Substitutions in a minibinder against a CRM domain-containing protein

The site on this CRM domain-containing protein from Pseudomonadota poses a problem of mixed chemistry. One helix presents a glycine, a methionine and side chains of opposite charge, while nearby strands and loops offer valines, an arginine and a tyrosine. A binder has to cover the nonpolar patches while finding partners for the polar groups among them.

Target sequence: MLQISSAQRRELRAKAHDLNPVVSIAENGLTEGVLKEIEMNLNAHELIKIRVYGDSRENRLAYYEQICARLGAAPVQHIGKLLVVFRPIPAEIAAVNAKKAPKPRRPIPAAPRKSKRAFQG

Starting binder, 71 residues: SPEVAELLRRYNDFYAEEVRRRGPDNIDMRELYRAKRRHLAELARQYPGERARAYAERMIENVDEVLRELQ

Modelled complex:
């Protein structure tokens, strides 16, 4: 389970307010496939919201603990049937995906020429 | 990768919209995941870069695993 500060948790709660759920946990529960889907979303977005179907609050708490323990994620917020989790992208993945992105050969181009269809040749 | 980020944002927007359209209280999960699979295939076609296509293929494999679990 990832540890985060109280200040960081408050910031993450504010950011999570506008998020839509991206994963659902249904009556089949927290299966291997659902866990893998949660992890793929954490690798892409770091902060995600999960919707849990069903009326059992105790199931929601158990799923929340399992997700955070098994994936190394931090619990951010539990509101009703929504679970908010945070996990920064692992350094190995981040290094592959982002830190050595090639720079563009040009700055964002001003359009040096208009489209050359009808009226300029 | 900016293509992967945009693909994921559009996929997540689609998912949220589908849940809202179908009614979040009574969703047939098999139907929802089949819709997710179709949309991922469409997105992969729209984003032909190698990274975006590979990521979409990995997501489709995961969707197929979930579909098998729902059977």
């Amino acid at each position: 389970m990832l540890q985060i500060s109280s200040a960081q948790r408050r910031e993450l709660r504010a950011k999570a307010h506008d998020l839509n759920p991206v994963v659902s946990i249904a009556e089949n529960g927290l299966t291997e496939g659902v866990l893998k889907e949660i992890e793929m979303n954490l690798n892409a977005h770091e902060l995600i919201k999960i919707r849990v179907y069903g009326d059992s609050r105790e199931n929601r708490l158990a799923y929340y603990e399992q997700i955070c323990a098994r994936l190394g994620a931090a619990p951010v917020q539990h509101i009703g049937k929504l679970l908010v989790v945070f996990r920064p992208i692992p350094a190995e993945i981040a290094a592959v995906n982002a830190k050595k992105a090639p720079k563009p050969r040009r700055p964002i181009p001003a359009a040096p020429r208009k489209s050359k269809r009808a009226f300029q040749g | 990768s900016p293509e992967v980020a945009e693909l994921l944002r559009r996929y997540n927007d689609f998912y949220a919209e589908e849940v809202r359209r179908r009614g979040p209280d009574n969703i047939d999960m098999r139907e929802l995941y089949r819709a997710k699979r179709r949309h991922l295939a469409e997105l992969a076609r729209q984003y032909p870069g190698e990274r975006a296509r590979a990521y979409a293929e990995r997501m489709i494999e995961n969707v197929d695993e979930v579909l098998r679990e729902l059977q």

All structures and binding effects here are computed, and none is measured.

Initially, binder helix 1 lies along target Asn20 to Ser24 and reaches Ala44 and His45. The following loop meets target Arg51 and Tyr53, helix 2 faces target Glu37, and helix 3 follows target Thr31 to Met40. Each trial alters the template, meaning the best binder so far, and is compared with it. Substitutions are always in the binder.

Trial 1. After Ala16 to Asp and Glu69 to Gln, the binder is predicted to hold the target more loosely than the template does. In the template, Ala16 rests against target Asn20, and Glu69 hydrogen-bonds to target Thr31 and the Gly33 backbone. A carboxylate may suit the start of that target helix better than an amide, but the variant has no reliable pose and either substitution could be responsible.

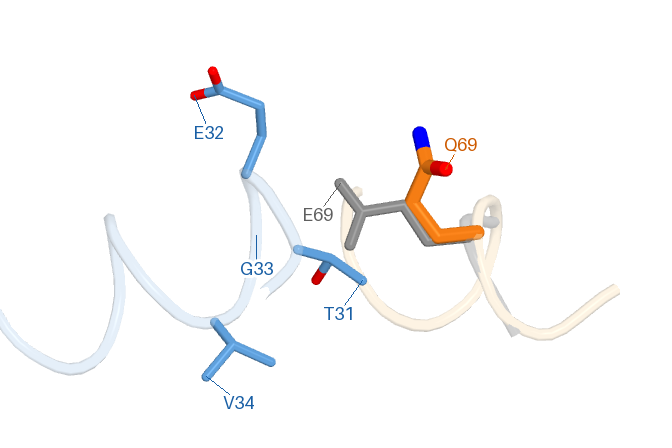
Glu69 to Gln overlaid on the template pose near target Thr31 and Gly33, with the old side chain gray, the new one orange and target residues blue. Only one of the repeated predictions is pictured each time, with dashes for its possible hydrogen bonds; the description keeps to bonds found in a majority of the models.

Trial 2. Predicted engagement of the target by the Ala16 to Met, Glu65 to Ser variant wanes. The first substitution adds bulk beside target Asn20, and the second removes the helix 3 carboxylate that pairs with target Lys36. The new contacts are uncertain, and this pairing does not separate the effects.

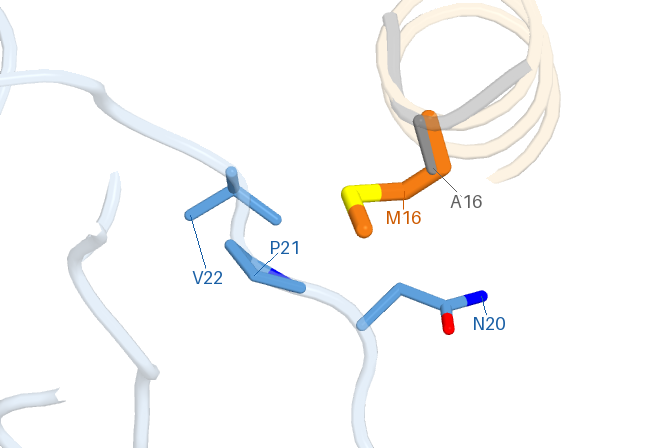
Ala16 to Met overlaid near target Asn20, Pro21 and Val22.

Trial 3. In the event of Tyr33 to Ala, affinity is expected to decrease. Tyr33 on helix 2 hydrogen-bonds to target Glu37, which a methyl group cannot do. The variant cannot be placed with confidence, suggesting that this particular template draws on the tyrosine's bond or its bulk.

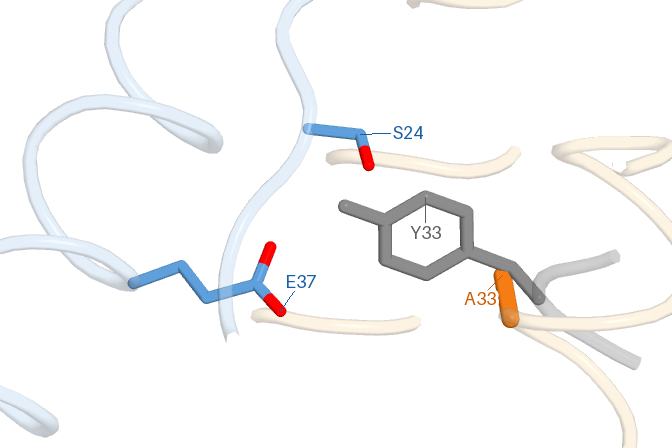
Tyr33 to Ala with target Ser24 and Glu37.

Trial 4. Once Val19 to Tyr and Pro24 to Ile are in the sequence, predicted affinity is lower. Val19 only grazes target Tyr53, while Pro24 lies against target Arg51 and bonds to Tyr53 through its backbone. Crowding or an altered loop shape is plausible, though no dependable structure shows either.

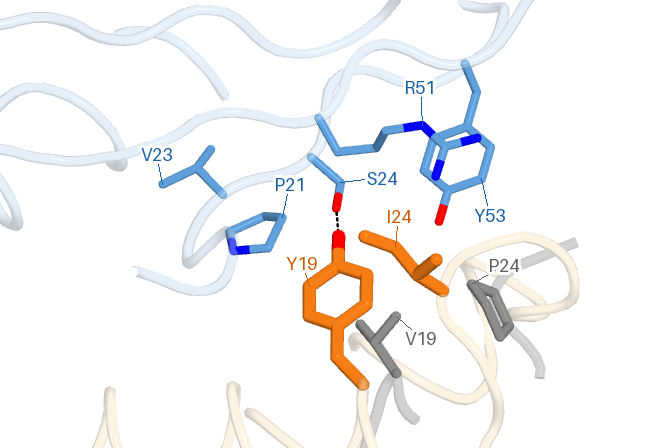
Val19 to Tyr and Pro24 to Ile near target Pro21, Arg51 and Tyr53.

Trial 5. The mutant with Ala16 to Met, Ile27 to Leu, Glu65 to Met and Leu70 to Ile looks like a wash in the prediction, and the template stays. The new side chains keep their respective target neighbours: Asn20, Tyr53, Gly33 and, faintly, Asn28. The salt bridge to target Lys36 disappears, and binder Met29 leaves target Tyr53. That bridge thus seems dispensable here, perhaps because methionine still covers the glycine or because the other substitutions compensate.

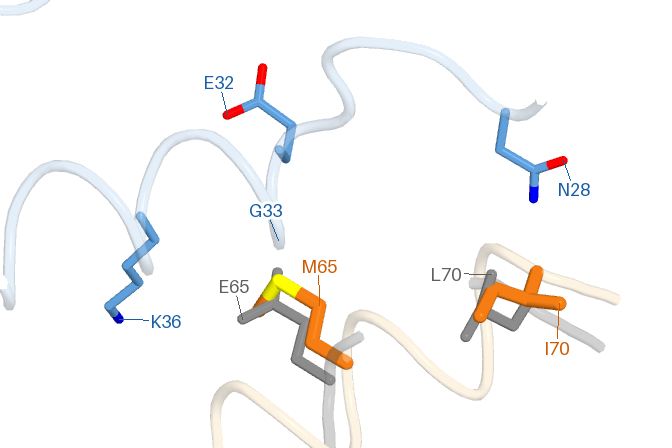
Glu65 to Met and Leu70 to Ile near target Asn28, Gly33 and Lys36.

Trial 6. Tyr33 to Lys and Glu69 to Ile on the binder; computed affinity decreases relative to the template. Lysine could in principle pair with target Glu37, but isoleucine cannot reproduce the glutamate's hydrogen bonds to target Thr31 and Gly33. With the binding geometry unresolved, that loss is only a possible cause.

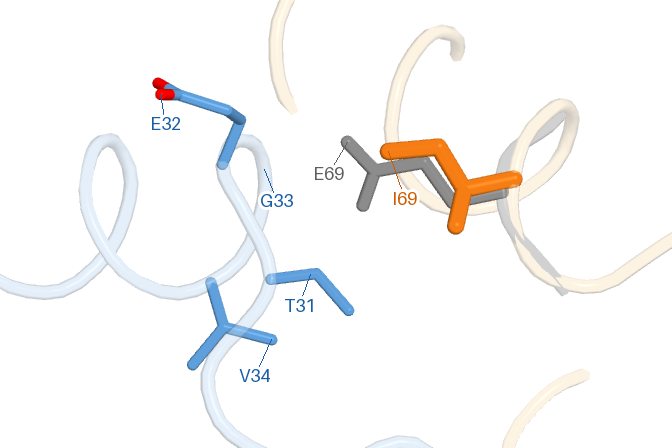
Glu69 to Ile overlaid near target Thr31 and Gly33.

Trial 7. After Ala16 to Asp, Ile27 to Val, Lys36 to Arg and Glu65 to Arg, the modelled grip is looser than the template's. The template has complementary salt bridges, binder Lys36 to target Glu37 and binder Glu65 to target Lys36. Arg65 would turn the latter into a meeting of like charges, although no trustworthy pose confirms this and the other substitutions may contribute.

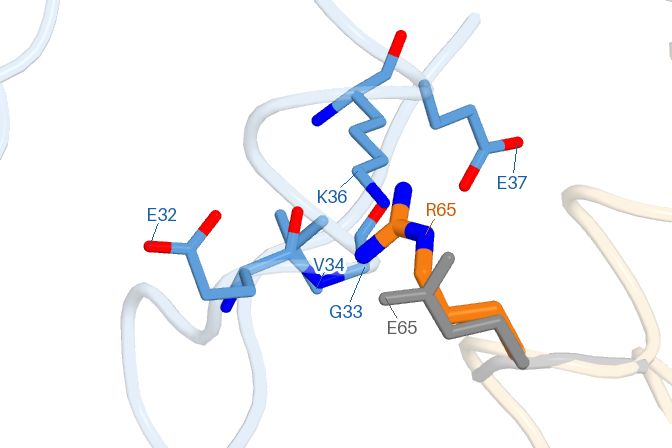
Glu65 to Arg overlaid near target Glu32, Gly33 and Lys36.

Trial 8. Engagement by the Asn62 to Arg variant is predicted to weaken. Asn62 on helix 3 sits close against the target helix, bonding to its backbone at Gly33 and touching Lys36 and Glu37. Arginine is probably too long for that role, and the model finds no convincing arrangement for the complex.

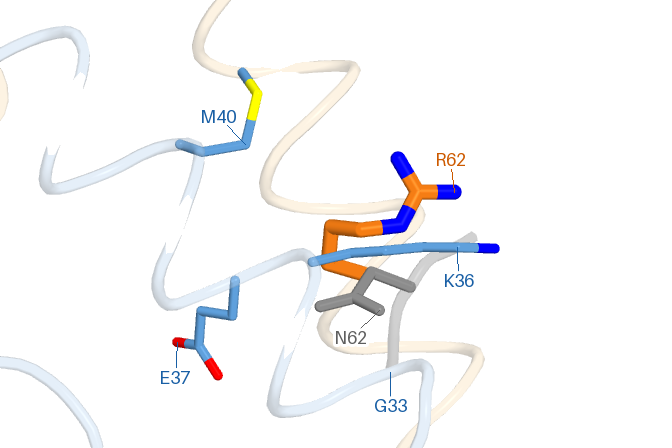
Asn62 to Arg with target Gly33, Lys36, Glu37 and Met40.

Trial 9. With Tyr15 to Lys, affinity is expected to fall. This helix 1 tyrosine spreads over target Pro21, Val22 and Val23 and hydrogen-bonds to Ser24, including its backbone. The lysine's placement is uncertain, but a flexible, charged chain seems a poor replacement for a flat ring with a polar tip.

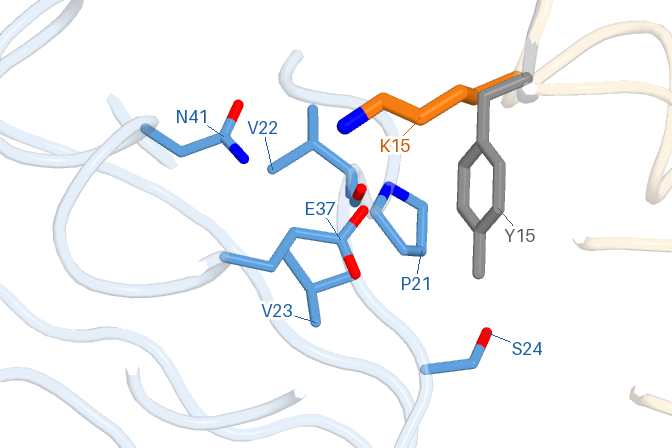
Tyr15 to Lys overlaid near target Pro21 through Ser24.

Trial 10. Once Glu65 to Ser is in the sequence alone, computed affinity is lower. No firm pose emerges, but serine lacks both the charge to pair with target Lys36 and much of the length that covers target Gly33. Since methionine is tolerated in trial 5, lost reach may matter alongside lost charge.

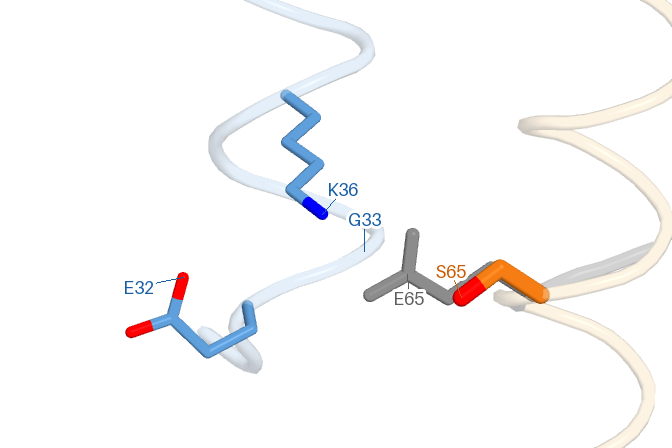
Glu65 to Ser overlaid near target Glu32, Gly33 and Lys36.

Trial 11. The mutant with Asn12 to Phe, Tyr15 to Val, Met59 to Phe and Glu65 to Trp looks like a step backward in predicted binding. Large rings replace the residues facing target Val22, Met40 and Gly33, while valine gives up the tyrosine's hydroxyl beside target Ser24. Added hydrophobic bulk is apparently not enough, though the unsettled pose leaves the cause open.

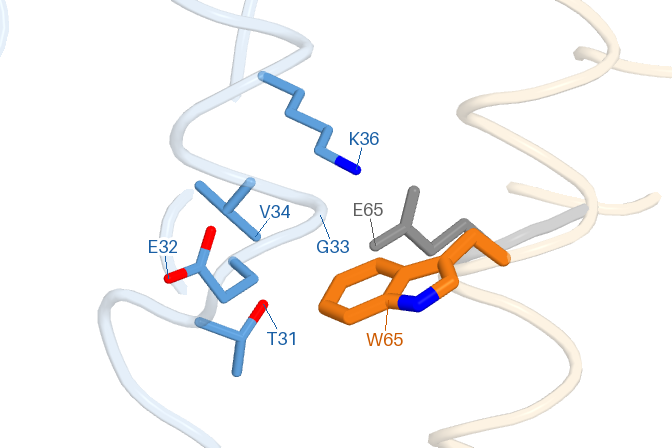
Glu65 to Trp overlaid near target Glu32, Gly33 and Lys36.

Trial 12. Val66 to Ile on the binder; predicted affinity increases, and this variant becomes the template. Valine touches target Gly33, whereas isoleucine also reaches Glu37. Glycine leaves open space on a helix surface, and the extra carbon plausibly fills it better. Nearby, binder Asn62 shifts its packing from target Glu37 to Gly33, and binder Glu65 lifts off that glycine.

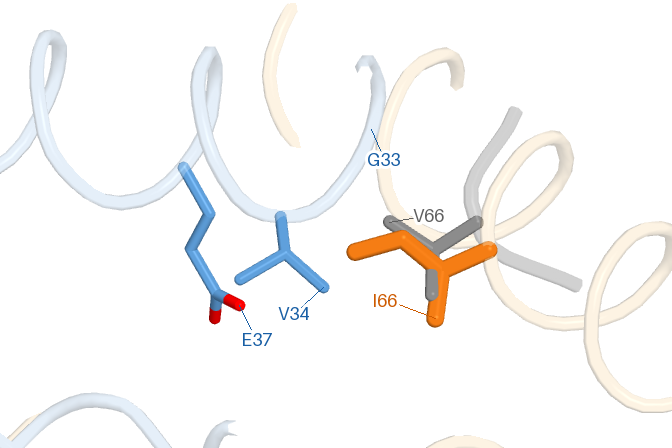
Val66 to Ile with target Gly33, Val34 and Glu37.

Trial 13. After Val63 to Arg, the binder is predicted to hold on far more loosely. Val63 on helix 3 has no lasting target contact and the variant cannot be positioned reliably, so contacts do not explain the result. A large charged residue may disturb the binder's own packing.

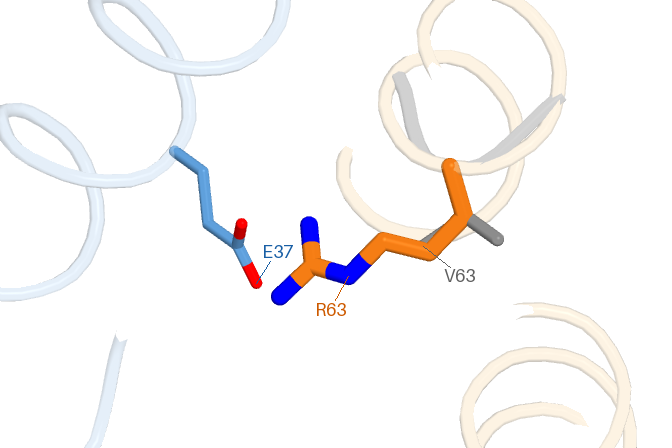
Val63 to Arg overlaid near target Glu37.

Trial 14. Modelled engagement by the variant with Leu8 to Phe, Pro24 to Glu, Met29 to His and Gln46 to Glu intensifies greatly, and all four enter the template. Phe8 keeps leucine's contacts with target Ala44 and His45 and extends to Met40 and Asn41. Glu24 adds a salt bridge to target Arg51 while preserving the backbone bond to Tyr53. His29 retains target Ala26 and Tyr53 but not Ser24, and Glu46 merely brushes the target around Pro104. Binder Tyr55 loses its bond to the target Met40 backbone. The broader ring and new charge pair are likely contributors, but neither is tested alone.

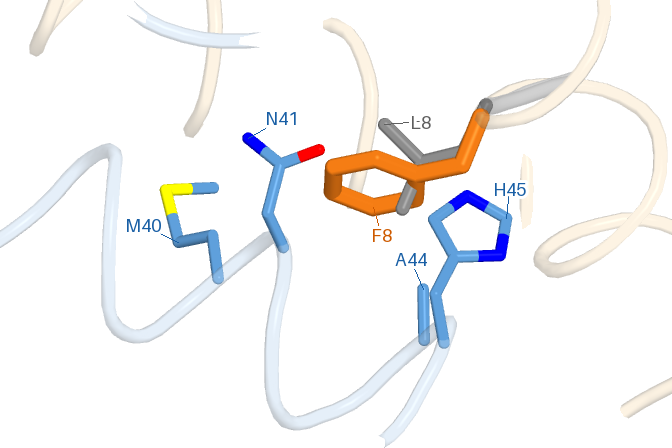
Leu8 to Phe, with the old binder overlaid on the new pose, near target Met40, Asn41, Ala44 and His45.

Trial 15. In the event of Ile27 to Val and Tyr33 to Ala, affinity is expected to increase, and both are carried forward. Val27 still touches target Tyr53, while Ala33 gives up target Glu37. Binder Asn62 gains contact with target Met40, and binder Glu24 stops packing against target Arg51 but keeps its salt bridge. These contacts do not readily explain the gain. Ala33 is unfavorable in trial 3, so its effect may depend on Val27 or the intervening substitutions.

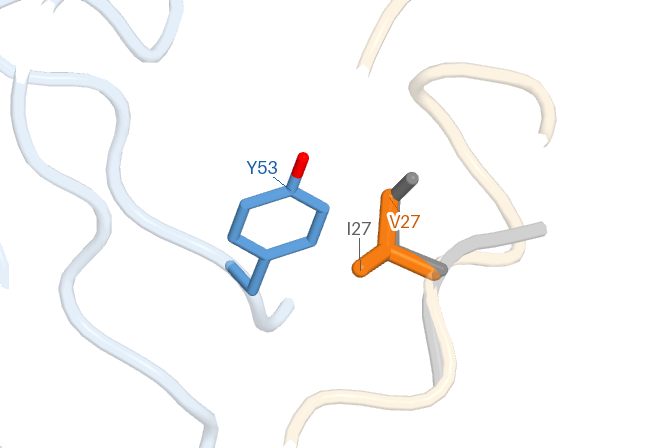
Ile27 to Val beside target Tyr53.

Trial 16. Once Pro2 to Ala, Arg20 to Glu, His29 to Met and Tyr55 to Leu are in the sequence, predicted affinity is much lower. Ala2 loses only a glancing contact, but Glu20 drops the hydrogen bond to target Asn20, Met29 trades target Tyr53 for Ser24, and Leu55 falls short of target Met40. The binder loop also loses Glu24's bond to target Tyr53 and Asp25's bridge to target Arg51. The damage appears widespread, despite binder Val19 now touching that arginine.

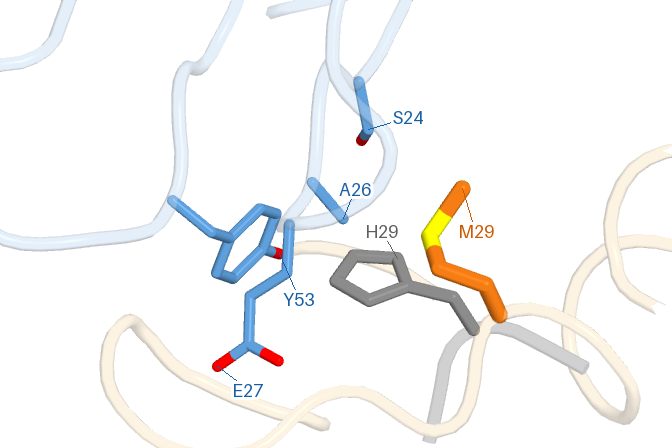
His29 to Met with target Ser24, Ala26 and Tyr53.

Trial 17. The Arg34 to Glu, Arg58 to Met mutant looks like a large step backward in computed binding. Neither arginine steadily touches the target, and Met58 only skims target Met40, yet the binder shifts position. Direct contacts offer no explanation; the more negative charge may alter interactions within the binder or its attraction to the target.

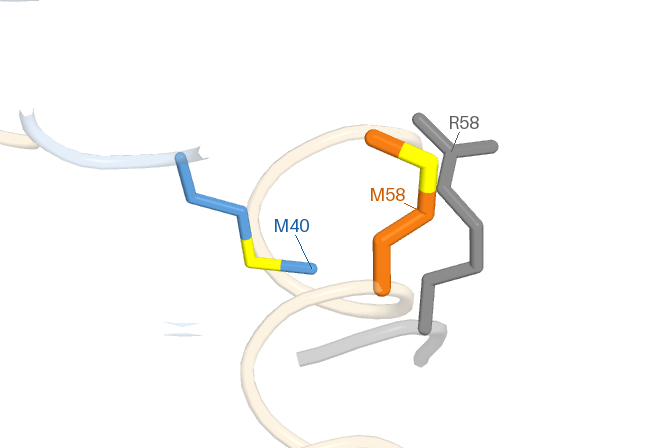
Arg58 to Met beside target Met40.

Trial 18. Pro2 to Ala, Phe8 to Met, Arg20 to Glu and His29 to Ile on the binder; predicted affinity decreases sharply. Met8 keeps target Asn41 and Ala44 but loses Met40 and His45, and Glu20 again forfeits target Asn20. Ile29 preserves the histidine's contacts and Ala2 remains peripheral. At target Met40, binder Tyr55 regains its hydrogen bond while Asn62 loses contact. Positions 8 and 20 are the likelier causes, though neither is isolated.

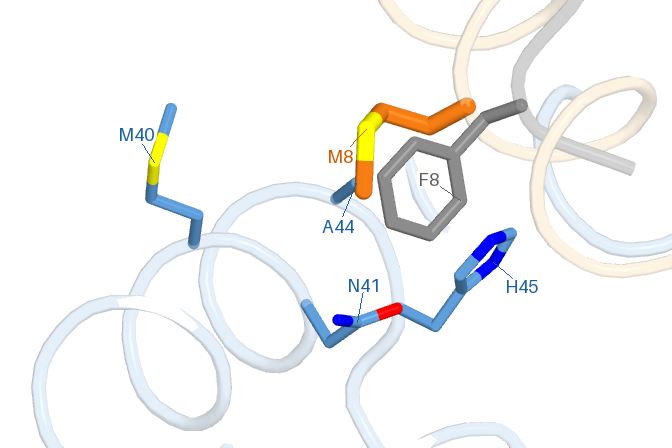
Phe8 to Met with target Met40, Asn41, Ala44 and His45.

Trial 19. After Pro2 to His, Tyr55 to Met, Glu65 to Arg and Leu70 to Val, the predicted hold is looser than the template's. Both position 55 and binder Asn62 lose target Met40. Arg65 lies against target Glu32 and Gly33 without the bridge to Lys36, while positions 2 and 70 shed only faint contacts. Uncovering the target methionine and removing the charge pair may both contribute.

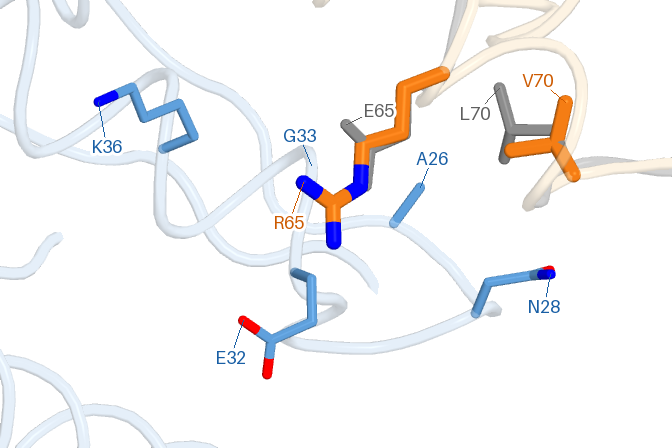
Glu65 to Arg and Leu70 to Val near target Asn28, Glu32, Gly33 and Lys36.

The best design is the template from trial 15, predicted to bind far better than the start. It carries Leu8 to Phe, Pro24 to Glu, Ile27 to Val, Met29 to His, Tyr33 to Ala, Gln46 to Glu and Val66 to Ile.

Final sequence: SPEVAELFRRYNDFYAEEVRRRGEDNVDHRELARAKRRHLAELAREYPGERARAYAERMIENVDEILRELQ

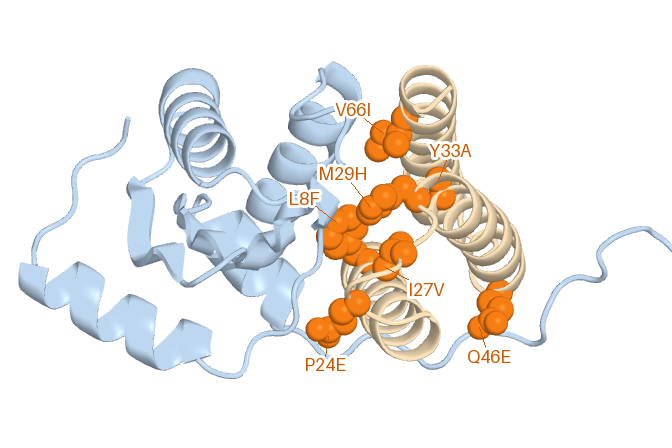
The whole final complex, with the target pale blue, the binder pale orange and side chains that differ from the start as orange spheres.

On helix 1, the predictions favor aromatic rings: Phe8 over target Met40 to His45, and Tyr15 along target Pro21 to Ser24, with Arg20 bonding to target Asn20. They favor acidic loop residues at 24 and 25 facing target Arg51, and Val27 and His29 against target Tyr53. Along the target helix, the preferred binder covers Met40 with its own Tyr55 and Met59, and surrounds Gly33 with a compact polar Asn62, a branched Ile66 and a hydrogen-bonding Glu69. Binder Lys36 and Glu65 complement target Glu37 and Lys36. Among the retained substitutions, only Ile66 shows its benefit in isolation.

The predictions disfavor lysine at binder position 15, arginine at 62 or 63, and serine at 65. From combined substitutions, they also caution against reversing charge at 20, 34 or 65, removing the carboxylate at 69, and giving up the rings at 8 and 55.